User: How does a binder grip a surface where exposed hydrophobic side chains lie along strands, with charged residues right beside them? That is the problem posed by this site on a lipoyl-binding domain-containing protein from Alphaproteobacteria.

The target is: MRASASGNNETHALVARAPMPGFVVAITVSPGQSVSAGMALMMIESMKLETIIRSPQDGIVDRIHVKEGESFEHDVVLVTLSKEGR

The starting nanobody is: EVQLVESGGGLVQAGGSLRLFCAASGFTEYVYLDAWLRQAPGKRREWVALILRSGTTSYAKSVKDRFTISRDNAKNTVSLQMNSLKPEDTAIYFCAKRYRLRGRLSGSWGQGTQVTVSS

Computed backbone of the complex, before any changes:
Amino acid sequence: MRASASGNNETHALVARAPMPGFVVAITVSPGQSVSAGMALMMIESMKLETIIRSPQDGIVDRIHVKEGESFEHDVVLVTLSKEGR
Amino acid sequence: EVQLVESGGGLVQAGGSLRLFCAASGFTEYVYLDAWLRQAPGKRREWVALILRSGTTSYAKSVKDRFTISRDNAKNTVSLQMNSLKPEDTAIYFCAKRYRLRGRLSGSWGQGTQVTVSS
Repeated sequence: MRASASGNNETHALVARAPMPGFVVAITVSPGQSVSAGMALMMIESMKLETIIRSPQDGIVDRIHVKEGESFEHDVVLVTLSKEGR
Repeated sequence: EVQLVESGGGLVQAGGSLRLFCAASGFTEYVYLDAWLRQAPGKRREWVALILRSGTTSYAKSVKDRFTISRDNAKNTVSLQMNSLKPEDTAIYFCAKRYRLRGRLSGSWGQGTQVTVSS
């Protein structure tokens, strides 16, 4: 079921991206898990700062694109969410 | 390497409270976080609560406002205060630590402590 006229650009609104280069310390969610806006998805270290990557909105975890211990660059998609109920 | 031992589990009635403790021993160069996870029968292990080196905390949706993670660096212990317990909280509870040892990211968790919440 699609809403007309939206196109395929909605994917960016449902992602959590790396705010800086770093590496993954812990992943605290699993695919299929329901999350609320602000809920922790993972903890990263970037330049000696520990940062929680939080969900940008309510949703279901669709895909986790990184593994614990993995390094990543700025703006890489870390987690993709889908809408709750769908 | 770090060894972790949980204690404080037991049987409690729904609506009750319980406090878990995690004692740590062993050497680390740098601790990133401490956490509690749980695994109910037939379910995946899930993160329940974490506390960062900075003291920042985060909780699973299902336990927010009912559970509180705390850390006592002087005693090298981490605790989980669990209030307003529900039968759904029945699980084996594990504490975990993510840390740097010999320049590498490492982790440990304990053997677990059983929490059973009766209706």

Model: It has to cover the nonpolar patch while leaving nearby charges either solvated or suitably paired. The structures and rankings discussed here all come from computation, not measurement. Residues are numbered sequentially along each chain, without an antibody scheme. Each trial makes one mutation in the incumbent, the best design so far, and is judged against it.

User: What does R53H do in the binder's CDR2?

Model: R53 only grazes target E50. The variant ranks about the same, so the starting design remains the incumbent. Histidine is just as marginal a contact, which suggests that the arginine's charge contributes little here.

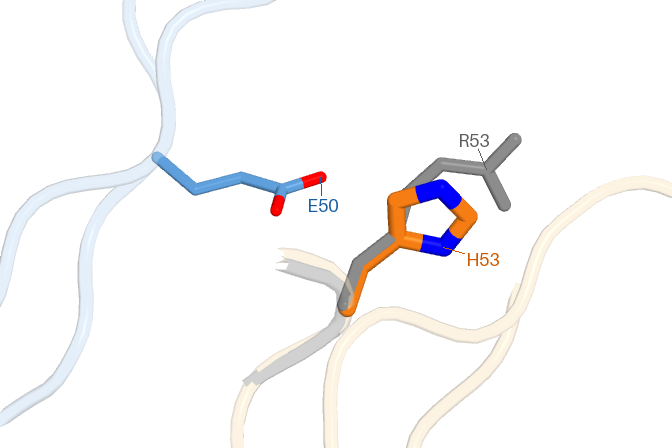
R53H beside target E50, with the old side chain gray, the new one orange and target residues blue. In every panel, a dashed line is a polar contact in that particular model; only those that persist from model to model count as bonds in the text.

User: And S58H, in the same loop?

Model: S58 lies at the fringe of target A40 and R54. With histidine the design ranks worse, and serine stays. The ring rests against target I52 and hydrogen-bonds to R54, but the binder's framework residue W47 loses its hydrogen bond to the target's I27 backbone. Accommodating the larger side chain may shift the binder unfavorably.

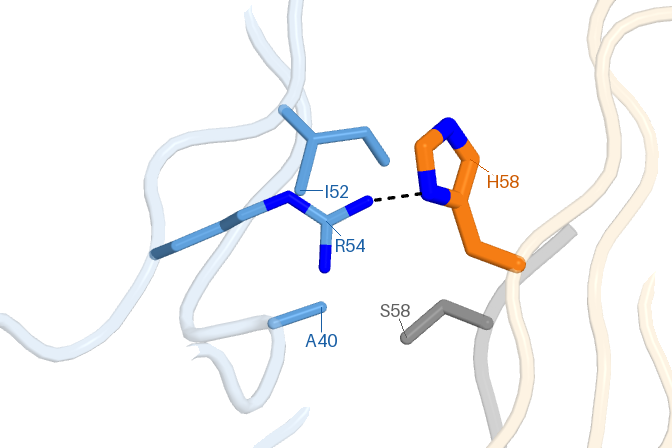
S58H with target A40, I52 and R54.

User: What about R98Y in CDR3?

Model: R98 forms a salt bridge with target E68 and a hydrogen bond to the backbone of target V25. The ranking is essentially unchanged, and the mutation is not kept. Tyrosine lies against target A26 and E68 and hydrogen-bonds to the latter, while binder R100 gains a salt bridge with target E45. The new interactions plausibly offset the lost ones.

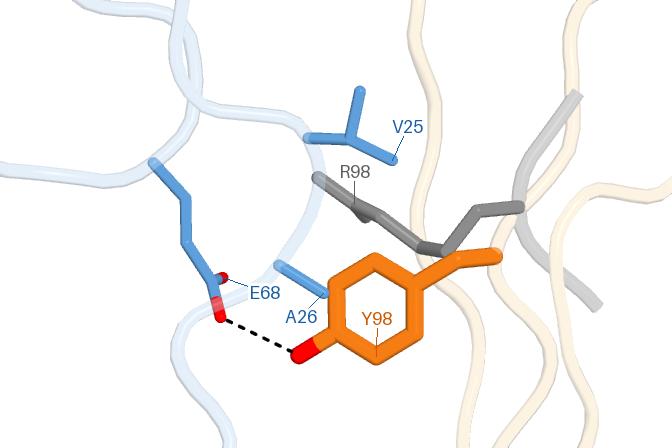
R98Y with target V25, A26 and E68.

User: How does Y32H fare in CDR1?

Model: Y32 covers target V25, M43, E45 and E50, and hydrogen-bonds to E45. Histidine ranks about level with it, so tyrosine remains. The smaller ring contacts target F23, V25, E45 and E50, moving its hydrogen bond to E50, while binder L50 picks up target M43. Either polar aromatic ring seems able to serve this mixed surface.

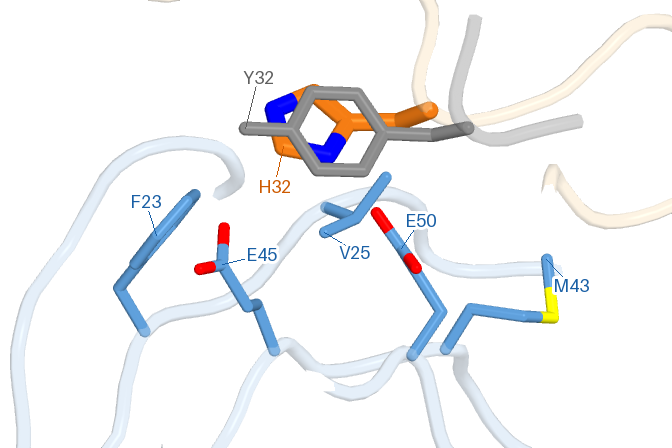
Y32H among target F23, V25, M43, E45 and E50.

User: What happens with L52A in CDR2?

Model: The binder's L52 presses against target M43 and I52. The alanine variant is a better predicted binder and becomes the incumbent. Alanine hardly reaches either residue, but binder T56 now meets target I52, and binder S58 hydrogen-bonds to the target's A40 backbone. Removing bulk probably lets the rest of CDR2 settle against the target.

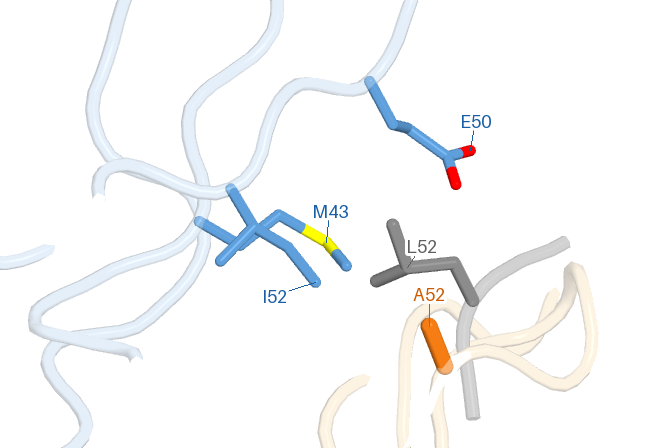
L52A with target M43, E50 and I52.

User: And L105M in CDR3?

Model: L105 makes a hydrophobic contact with target V25. Methionine ranks worse and is dropped. It reaches target F23 as well as V25, but binder Y32 trades its packing against target M43 and E50 for F23, and binder S58 loses its backbone hydrogen bond to target A40. The longer chain may disturb the fit elsewhere.

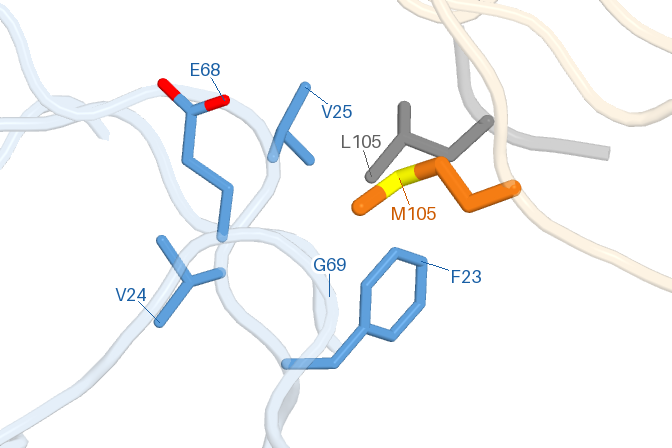
L105M with target F23, V24, V25, E68 and G69.

User: What does R98K do?

Model: In the incumbent, R98 touches target V25 and E68, hydrogen-bonding to the backbone of the first and pairing with the charge of the second. Lysine ranks better and is carried forward. It keeps the salt bridge and lies along target V25 and A26, without the backbone hydrogen bond. Its slimmer tip may fit this strand more easily while still supplying a positive charge.

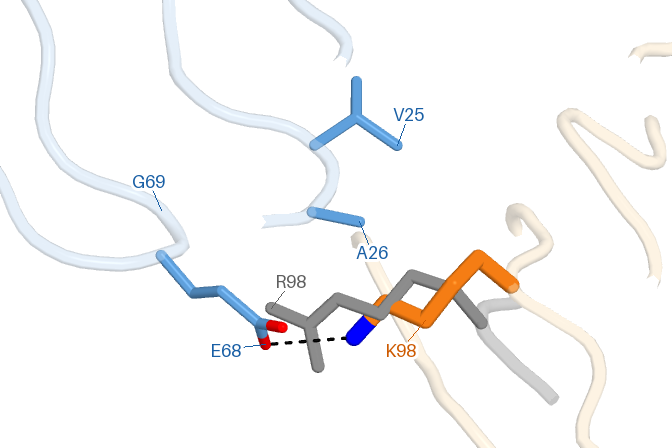
R98K with target V25, A26, E68 and G69.

User: How about R53N?

Model: R53 still only brushes target E50. This trial makes no appreciable difference to the ranking, and arginine stays. Asparagine is similarly peripheral. Together with the histidine result, this suggests that the position is tolerant in both length and charge.

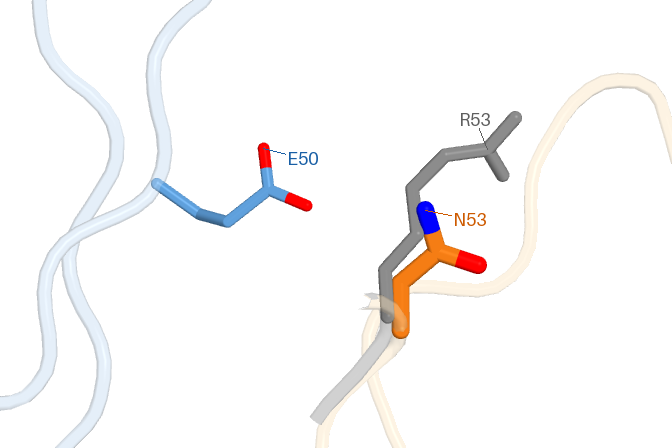
R53N beside target E50.

User: What about R100H in CDR3?

Model: In the incumbent, R100 forms a salt bridge with target E45. The histidine variant is a poorer predicted binder and is set aside. It has no persistent contact with the target at this position, probably because histidine is shorter and mostly uncharged at neutral pH.

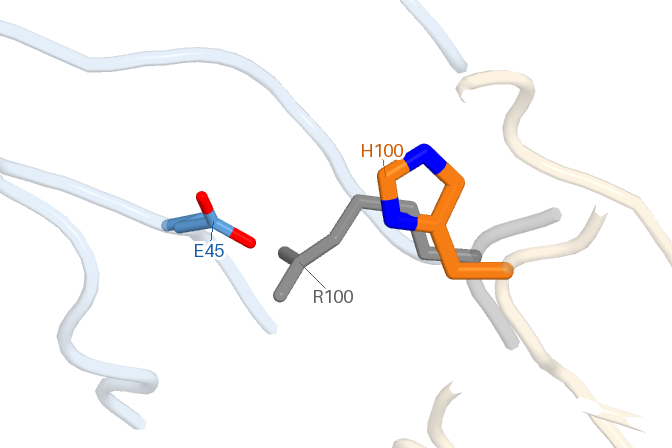
R100H beside target E45.

User: And R100Q?

Model: This replaces the same arginine paired with target E45. It too ranks worse, so R100 remains. Glutamine finds no lasting partner, and binder Y32 slips off target M43. A flexible polar side chain apparently cannot stand in for arginine's combination of reach and charge.

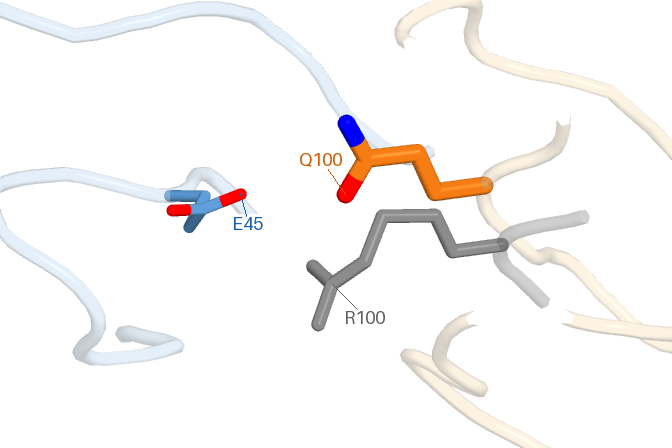
R100Q beside target E45.

User: What does L105Q do?

Model: L105 rests on target V25. The mutation gives a poorer predicted binder, and leucine is retained. Glutamine leaves V25 to contact target F23 and hydrogen-bond to the V24 backbone, while binder K98 gains a hydrogen bond to the target's V25 backbone. Those bonds may not repay the cost of taking polar groups out of water. Both replacements point to a preference for leucine's compact, branched shape.

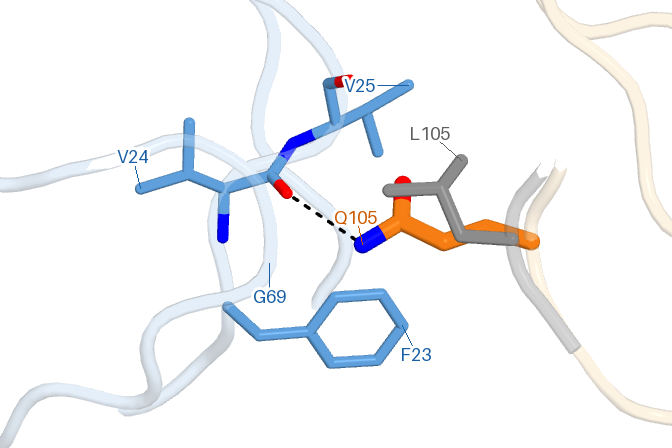
L105Q with target F23, V24, V25 and G69.

User: How does S58Q fare?

Model: S58 now sits against target A40 and hydrogen-bonds to its backbone. Glutamine ranks worse, leaving the incumbent unchanged. It preserves both interactions and adds a hydrogen bond to target R54, while binder K61 meets target M39. The contacts do not explain the decline, though the histidine result also fits a preference for a small residue.

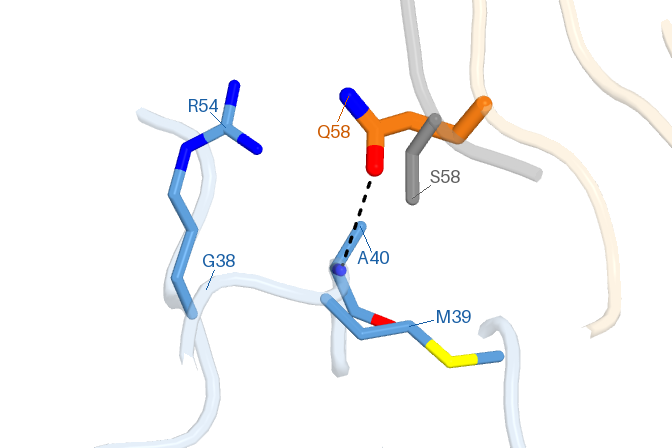
S58Q with target G38, M39, A40 and R54.

User: What about L50H in CDR2?

Model: The binder's L50 leans on target T28. With histidine it is a poorer predicted binder, so leucine stays. The ring still touches T28, but binder S58 loses its hydrogen bond to target A40, and binder K98 comes away from target V25. A flat, polar ring may seat less well than leucine, unsettling contacts on either side.

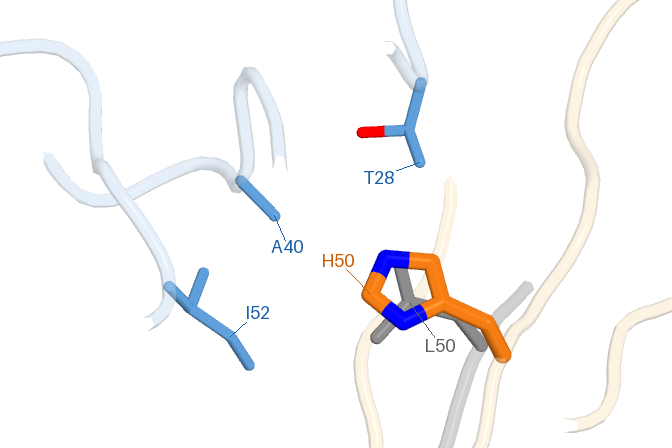
L50H with target T28, A40 and I52.

User: And T57E, further along CDR2?

Model: T57 has only a glancing contact with target R54. The two designs rank about equally, and threonine is kept. Glutamate scarcely engages R54 either, so its charge is probably not placed where it can form a useful pair.

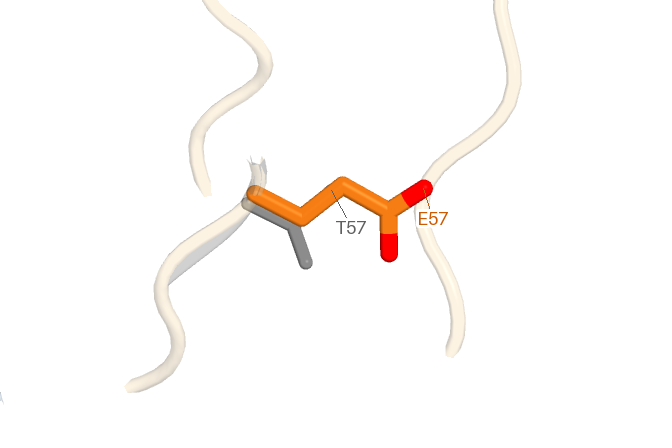
T57E, with no target residue close enough to be drawn.

User: What happens with Y32D?

Model: Y32 spans target V25, M43 and E45, with a hydrogen bond to E45. Aspartate ranks far worse and is rejected. It still touches V25 but puts a negative charge near E45. Binder Y30 also loses its hold on target E50, and binder L50 leaves target T28. Charge repulsion and loss of the ring probably both matter, since the tolerated histidine avoids both.

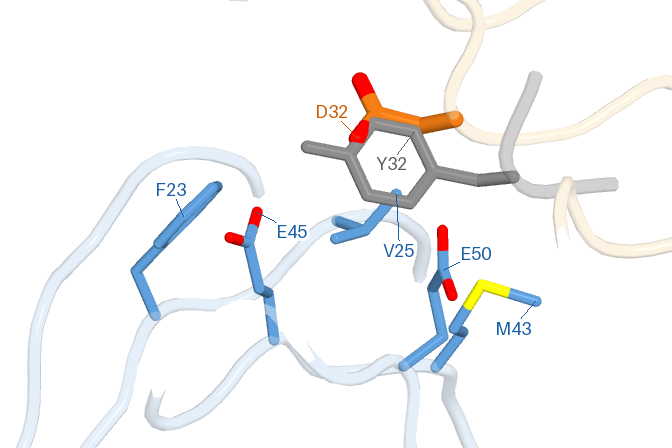
Y32D among target F23, V25, M43, E45 and E50.

User: How does A52I compare?

Model: The binder's A52 is only just within reach of target M43 and I52. Isoleucine ranks worse, so alanine stays. The larger side chain packs against both, much as leucine does, with no contacts lost elsewhere. Bulk here seems to carry a cost that the contacts alone do not reveal.

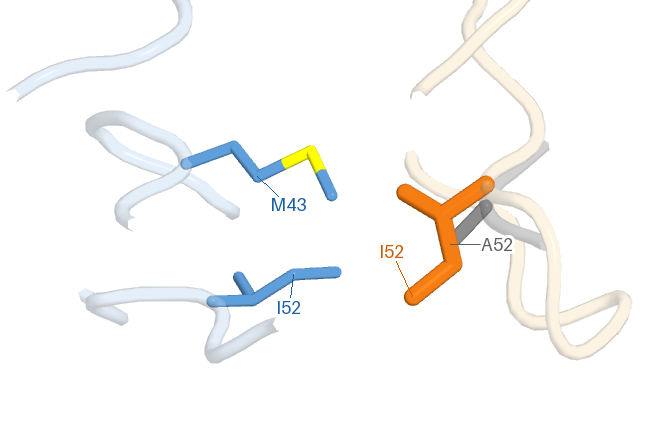
A52I with target M43 and I52.

User: What does T56E do in CDR2?

Model: T56 lies against target I52. The glutamate variant is a better predicted binder and takes over as the incumbent. It keeps that contact and forms a salt bridge with target R54, which also hydrogen-bonds to the backbone of binder T57. Glutamate's methylene groups likely cover the isoleucine while its carboxylate reaches the arginine, a pairing it does not achieve from position 57.

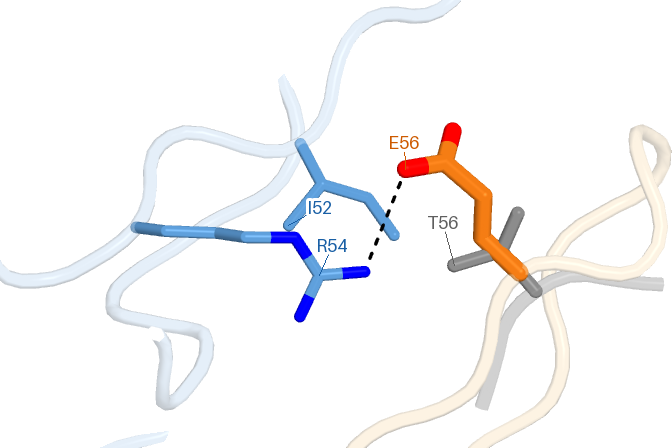
T56E with target I52 and R54.

User: And A52V?

Model: Again, the alanine only skims target M43 and I52. Valine ranks worse and is not adopted. It contacts both, but the backbone of binder T57 loses its hydrogen bond to target R54, and binder W47 shifts from target A26 to I27. Even modest extra bulk may hinder the seating of CDR2, consistent with leucine and isoleucine.

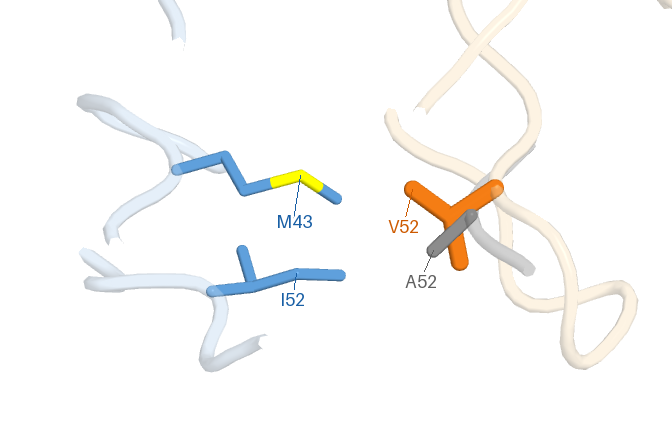
A52V with target M43 and I52.

User: Which design ranks best overall?

Model: The one carrying L52A, R98K and T56E. It ranks far better than the start, and its interface is predicted with confidence.

Its sequence is: EVQLVESGGGLVQAGGSLRLFCAASGFTEYVYLDAWLRQAPGKRREWVALIARSGETSYAKSVKDRFTISRDNAKNTVSLQMNSLKPEDTAIYFCAKKYRLRGRLSGSWGQGTQVTVSS

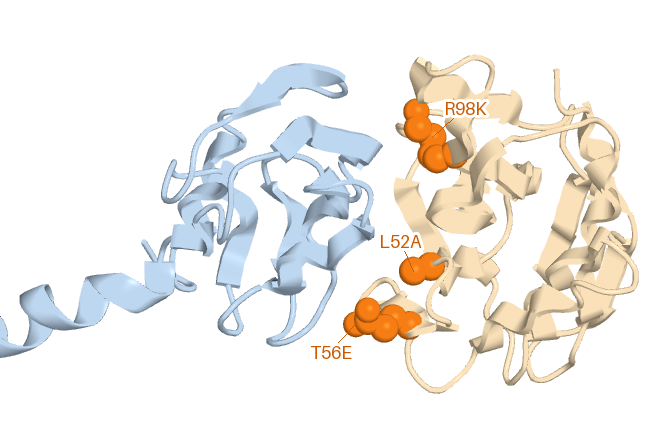
The whole final complex, with the target pale blue, the binder pale orange and the side chains changed by L52A, T56E and R98K as orange spheres.

User: So what does this target want from a binder?

Model: The predictions favor a covered hydrophobic patch with well-placed charges around it. Binder position 32 suits a polar aromatic ring, tyrosine or histidine, over target V25 and E45. Leucine is preferred at 105, against target V25, and at 50, against target T28. Binder Y30, L33 and W47 also contribute modelled contacts, to target E50, M43 and the A26 to T28 stretch respectively, though no trial varies them.

The favored charge pairs are binder K98 with target E68, binder R100 with target E45, and binder E56 with target R54. In CDR2, small residues rank best at 52 and 58, alanine and serine respectively, while 53 and 57 tolerate the replacements tried.

The predictions argue against aspartate at binder position 32, an uncharged residue at 100, histidine at 50, methionine or glutamine at 105, and extra bulk at 52 or 58, even when the larger side chain makes new contacts of its own.